Designing a nanobody against a Sphaerochaeta cupin

The target is a cupin domain-containing protein from Sphaerochaeta: MNKLNYDDTTEITMAPGVSRRVLSHTPELMLVEVTFASGAIVPVHSHPHQQISYIKAGRFSFTNKGESEEAGPGDSLAFASNVEHGVSCLEDGVVLDCFTPAREDFL

The starting nanobody, numbered sequentially rather than by an antibody scheme, is: EVQLVESGGGLVQPGGSLRLSCTASGMISDKYIMGWYRQAPGNQRELAATIISDGTTYYADSVKGRFTISRDKNTVYLQMNSLKPEDTAVYYCHLNMAEDGWTSTEYWGQGTQVTVSS

All structures and binding effects described here come from computer prediction, not from laboratory measurement.

Does p.Ile33Met strengthen or weaken the predicted complex? It weakens it. In CDR1, Ile33 rests on target Gly39. Methionine also reaches target Ile41 and Leu90, but binder Ile52 loses its contact with target Ser88, which may outweigh the gain. The starting sequence remains the template, the best design so far, on which each step builds.

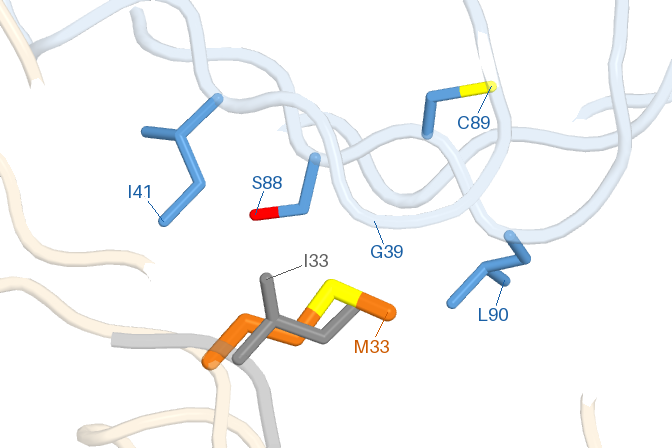
Here p.Ile33Met is shown near target Gly39, Ile41 and Leu90, with the old side chain gray, the new one orange and target residues blue. In every panel, a dashed line is a polar contact in that particular model; the text follows the consensus of the predictions, so the two can differ.

Is the p.Tyr58His variant a stronger predicted binder than the template? Yes, stronger. Histidine at this CDR2 position gives up tyrosine's contact with target Arg59 but still lies against Leu90 and hydrogen-bonds to Glu91. Target Ile41 now meets binder Ile33 instead of Asn96. The smaller polar ring may fit more comfortably, and His58 joins the template.

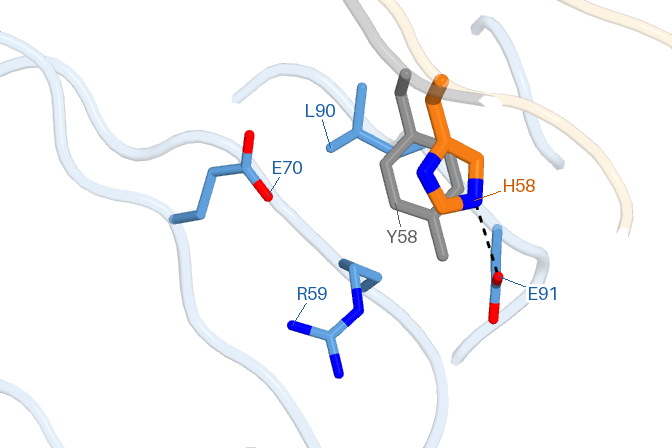
The view shows p.Tyr58His with target Arg59, Leu90 and Glu91.

Is p.Ile33Phe predicted to improve on the template? No, it is a large step backward. Isoleucine sits against target Gly39 and Ile41, whereas with phenylalanine no reliable binding arrangement emerges. A rigid ring is probably too bulky here.

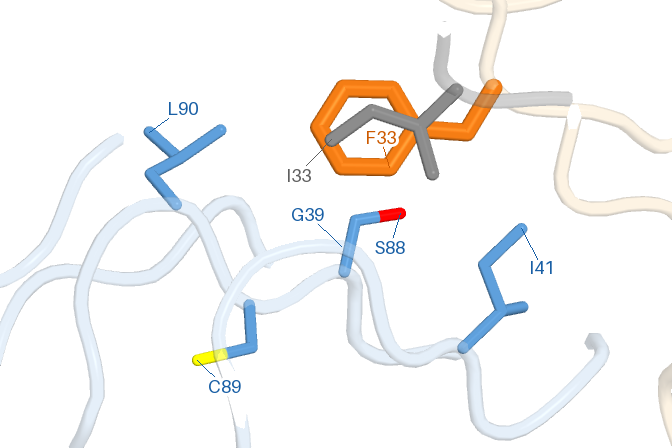
The view shows p.Ile33Phe with target Gly39 and Ile41.

Does p.His58Phe raise predicted binding? It doesn't; it lowers it sharply, leaving the nanobody's placement uncertain. Histidine and tyrosine both hydrogen-bond to target Glu91 and phenylalanine cannot, which suggests that this ring needs a polar group.

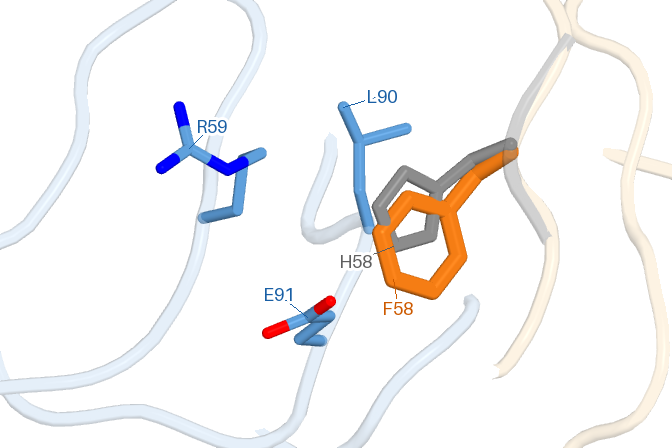
Here p.His58Phe is overlaid on the template's pose near target Leu90 and Glu91.

Does p.Thr56Tyr weaken or strengthen modelled binding? Neither; it holds about steady. In CDR2, threonine only grazes target Glu70, while tyrosine hydrogen-bonds to it and leans on Leu90. However, binder Ile52 loses target Leu90, and target Ile41 passes from binder Ile33 back to Asn96. Gains and losses seem to cancel, and Thr56 stays.

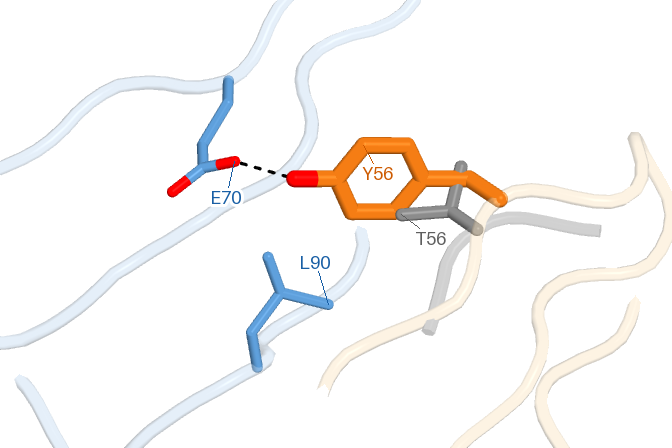
The view shows p.Thr56Tyr with target Glu70 and Leu90.

Together, do p.Thr50Ser, p.Ile52Lys, p.His58Phe and p.Ala98Val strengthen or weaken the predicted complex? They weaken it greatly, and no convincing complex forms. In the template, Thr50 brushes target Leu90, Ile52 presses on it, and Ala98 in CDR3 meets target Pro43. Phe58 was already damaging alone, so the other replacements cannot be judged.

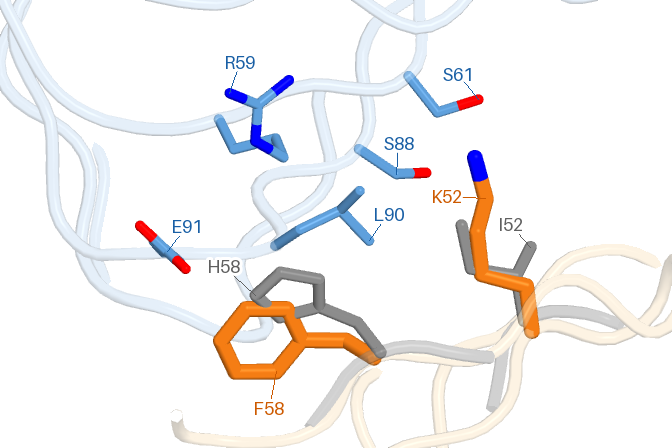
Here p.His58Phe and p.Ile52Lys are overlaid on the template's pose near target Ser88, Leu90 and Glu91.

Is the p.Glu106Phe variant expected to bind more strongly than the template? No, far more weakly, with no dependable pose. Glu106 in CDR3 lies against Pro16 in a target loop. An aromatic ring might seem a natural partner for proline, and the contacts do not explain the loss.

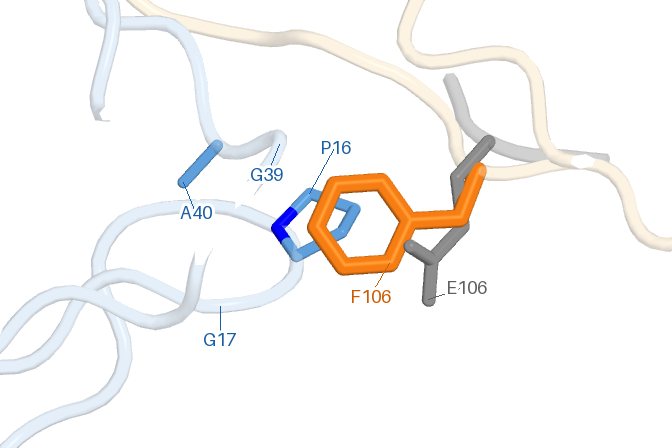
Here p.Glu106Phe is overlaid on the template's pose near target Pro16.

Would p.Tyr32Leu, p.Thr50Asp, p.Asp54Ser and p.Ser104Asp together be a predicted improvement? No, a major setback, with the docking unresolved. The original residues make only glancing contacts: Tyr32 with target Ile41, Thr50 with Leu90, Asp54 with Ser68, and Ser104 with Ala15, Pro16 and Ile41. New charges beside nonpolar target residues may be costly, but no replacement is isolated.

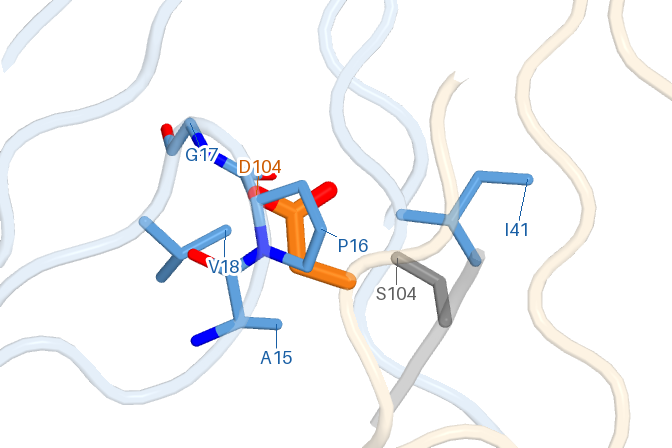
Here p.Ser104Asp is overlaid on the template's pose near target Ala15, Pro16 and Ile41.

Does p.Asn96Tyr raise predicted binding? It doesn't; binding falls steeply and the model finds no trustworthy pose. Asn96 in CDR3 hydrogen-bonds to the backbone of target Gly39. A short amide suits so close an approach, and tyrosine is probably too large to reproduce it.

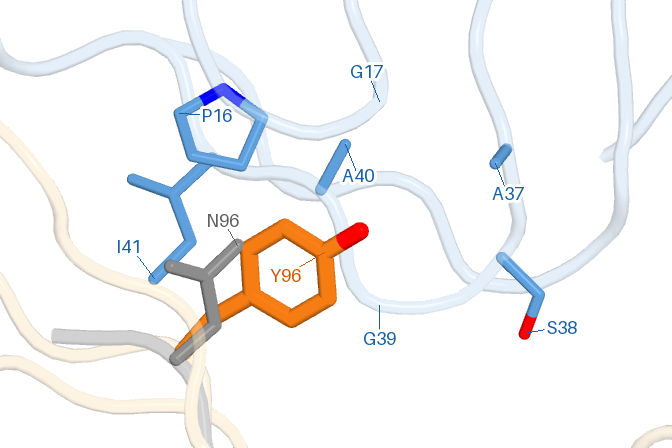
Here p.Asn96Tyr is overlaid on the template's pose near target Gly39 and Ile41.

Do p.Thr57Ile, p.His58Tyr, p.Met97Glu and p.Thr103Ser weaken or strengthen modelled binding? They weaken it severely, leaving no clear pose. Thr57 has no lasting target contact, Met97 skims target Ile41, and Thr103 skims target Met14 to Pro16 and Pro43. Restoring Tyr58 undoes an earlier gain, but the starting design docked with it, so the other replacements probably contribute.

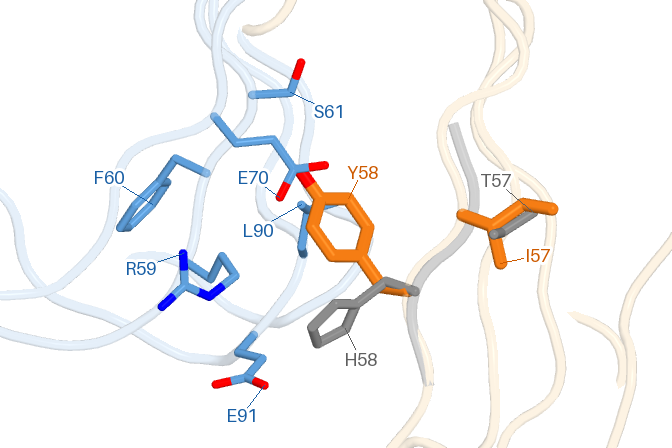
Here p.His58Tyr and p.Thr57Ile are overlaid on the template's pose near target Arg59, Leu90 and Glu91.

Does p.Ile52Phe strengthen or weaken the predicted complex? It weakens it badly, and the nanobody cannot be placed with confidence. Ile52 in CDR2 makes a nonpolar contact with target Leu90. Phenylalanine is also nonpolar, so size or shape is the likelier problem.

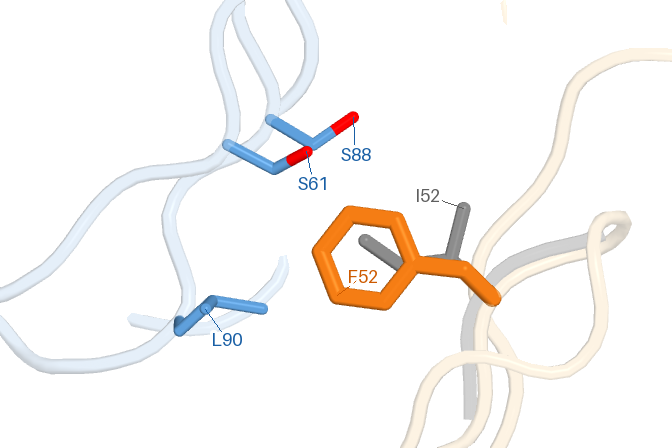
Here p.Ile52Phe is overlaid on the template's pose near target Ser88 and Leu90.

Is the p.Thr103Tyr variant a stronger predicted binder? No, much weaker, with no settled binding mode. Thr103 in CDR3 lightly touches target Met14, Ala15, Pro16 and Pro43. Light contact need not mean spare room, and a large ring may crowd these residues.

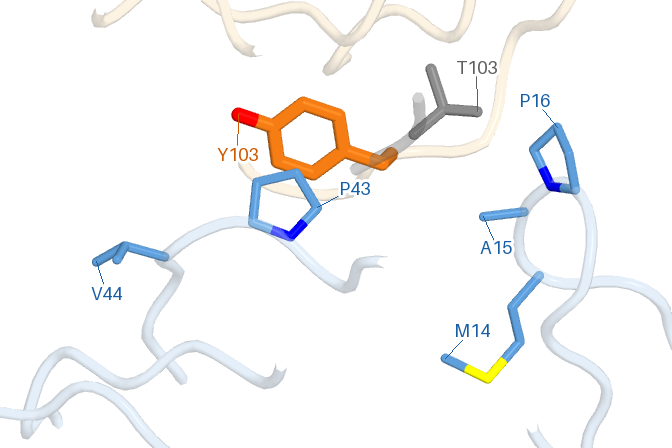
The view shows p.Thr103Tyr with target Met14, Pro16 and Pro43.

Is p.Ser104Arg predicted to be an improvement? No, it is far worse, and the pose becomes unreliable. The small serine in CDR3 just reaches target Ala15, Pro16 and Ile41. These nonpolar neighbors presumably offer little to a long, charged side chain.

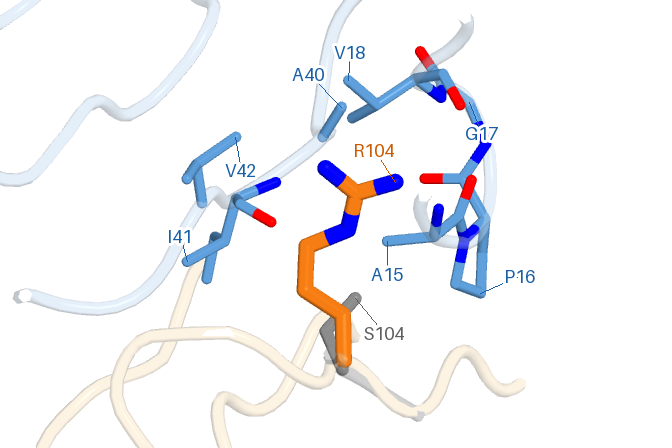
Here p.Ser104Arg is overlaid on the template's pose near target Ala15, Pro16 and Ile41.

Do p.Ile33Pro, p.Thr50Ala, p.Ile52Leu and p.Gly101Ala raise predicted binding? They don't; they lower it drastically, and no credible complex remains. Ile33 had covered target Gly39 and Ile41, Thr50 and Ile52 had bordered Leu90, and Gly101 had brushed Pro43. Adding proline or removing glycine could distort the binder's loops, though the cause cannot be singled out.

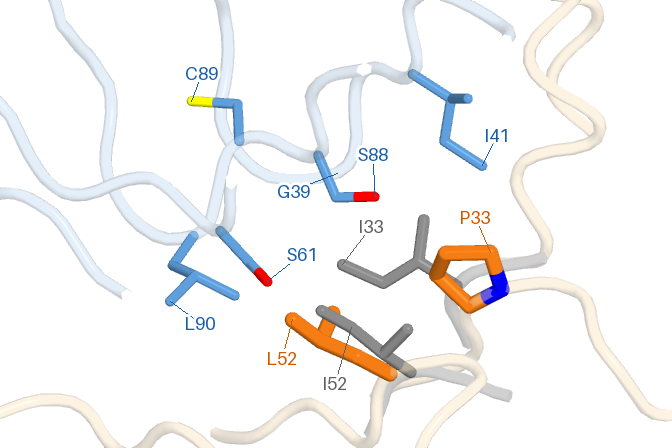
Here p.Ile52Leu and p.Ile33Pro are overlaid on the template's pose near target Gly39, Ile41 and Leu90.

Does p.Lys31Gln weaken or strengthen modelled binding? It strengthens it. Lysine in CDR1 scarcely meets target Ile41. Glutamine settles against Ile41 and Pro43 and hydrogen-bonds to the target backbone at Val42 and Val44. Its amide can both donate and accept hydrogen bonds, which likely suits exposed backbone. Gln31 is carried forward with His58.

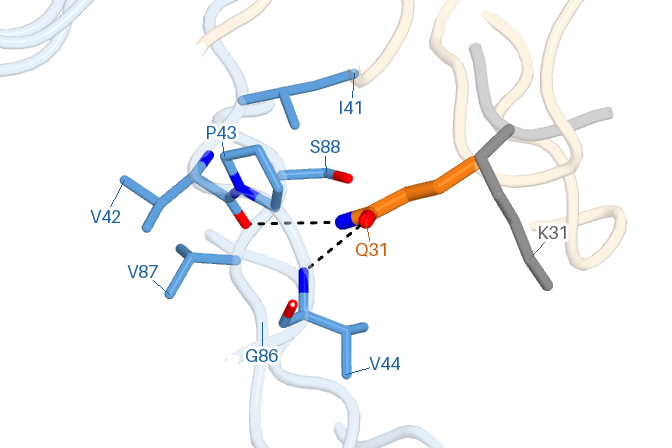
The view shows p.Lys31Gln with target Ile41, Val42, Pro43 and Val44.

Does p.Ile52Leu alone strengthen or weaken the predicted complex? It does neither. In the current template, Ile52 rests on target Ser88, and leucine keeps that contact while adding Leu90. An aliphatic side chain of the same size appears to serve equally well, and the template is unchanged.

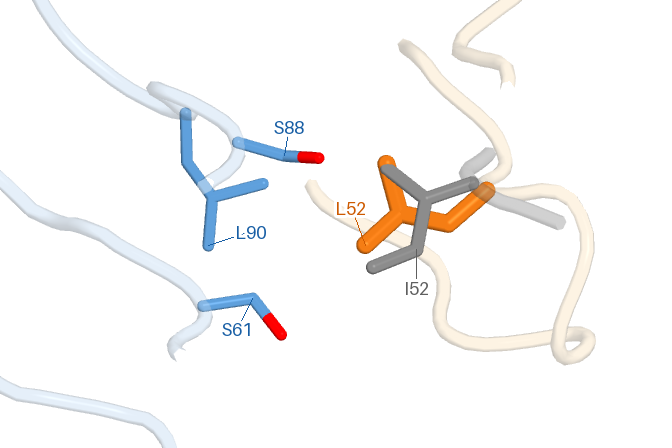
The view shows p.Ile52Leu with target Ser88 and Leu90.

Is the p.Gln31Asn variant expected to bind more strongly? No, more weakly. Asparagine loses the hydrogen bonds to the backbone of target Val42 and Val44 and makes only faint contact with Ile41, Pro43 and Val44. It has the same amide on a shorter chain, so reach seems to matter. Gln31 stays.

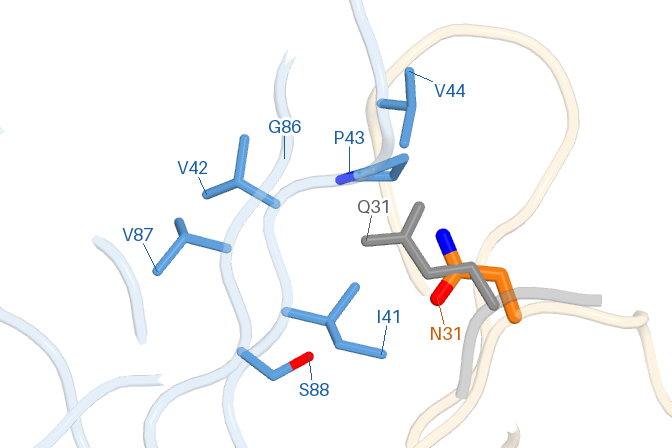
The view shows p.Gln31Asn with target Ile41, Val42, Pro43 and Val44.

Are p.Ile33Met, p.Ile52Leu, p.Thr56Phe and p.Trp102Tyr together a predicted improvement on the template? Yes, an improvement, and all are kept. Met33 retains target Gly39 and Ile41 and adds Ser88 and Cys89. Phe56 trades threonine's faint touch on target Glu70 for packing against Leu90. Leu52 stays on target Ser88, and Tyr102 in CDR3 takes over tryptophan's contact with target His45. Broader nonpolar packing may explain the gain, but no single replacement earns the credit: Leu52 alone was neutral, and Met33 alone hurt the starting design.

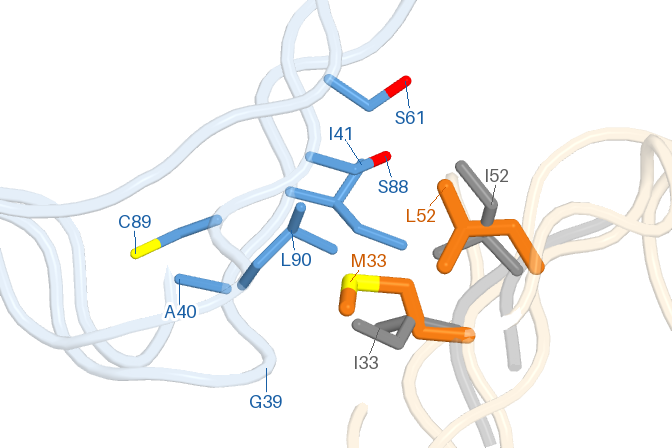
The view shows p.Ile33Met and p.Ile52Leu with target Gly39, Ile41, Ser88 and Cys89.

Does p.Glu106Arg raise predicted binding? It doesn't; it lowers it. Glutamate's packing on target Pro16 gives way to loose contact with Pro16, Gly17 and Ser38 to Ala40, although binder Met33 gains target Leu90. Since phenylalanine also fared poorly here, glutamate's size or charge may matter, and it is retained.

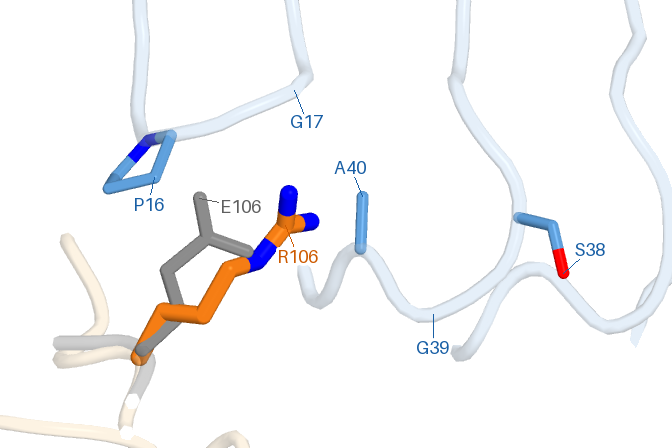
The view shows p.Glu106Arg with target Pro16, Gly17 and Gly39.

The best design overall carries p.Lys31Gln, p.Ile33Met, p.Ile52Leu, p.Thr56Phe, p.Tyr58His and p.Trp102Tyr. It is predicted to bind far better than the starting nanobody, with a confidently modelled interface.

Its sequence is: EVQLVESGGGLVQPGGSLRLSCTASGMISDQYMMGWYRQAPGNQRELAATILSDGFTHYADSVKGRFTISRDKNTVYLQMNSLKPEDTAVYYCHLNMAEDGYTSTEYWGQGTQVTVSS

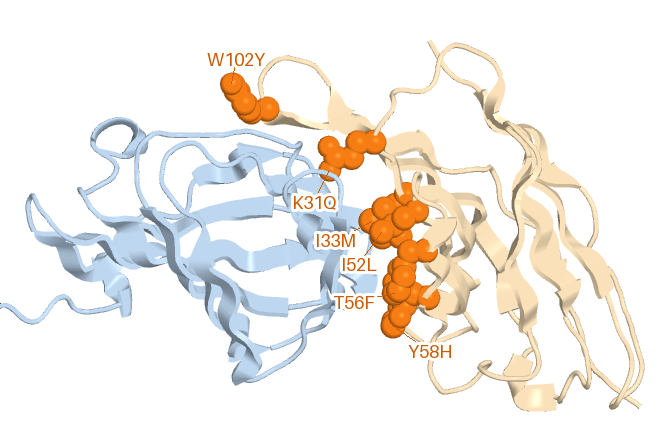
The whole final complex shows the target in pale blue, the binder in pale orange and the side chains that differ from the start as orange spheres.

What, then, does this target want? The predictions favor polar side chains that reach its exposed backbone: Gln31 for target Val42 and Val44, Asn96 for Gly39, Thr103 for Met14, and framework Tyr37, never varied here, for Ser38 and Gly39. They also favor a polar ring at binder position 58 to meet target Glu91, with histidine ahead of tyrosine, while Asp54 hydrogen-bonds to target Ser68.

Around these bonds, they favor close packing along the target strands bearing Gly39 to Ile41 and Ser88 to Leu90, supplied by aliphatic residues at binder positions 33 and 52 and a ring at 56, with Met33 and Phe56 supported only in combination. Binder His94, Ala98, Tyr102 and Glu106 complete the interface against target Gly39, Pro43, His45 and Pro16, respectively. The predictions argue against large aromatic rings at binder positions 33, 52, 96, 103 and 106, arginine at 104 or 106, a shorter amide at 31, and a ring at 58 that cannot hydrogen-bond.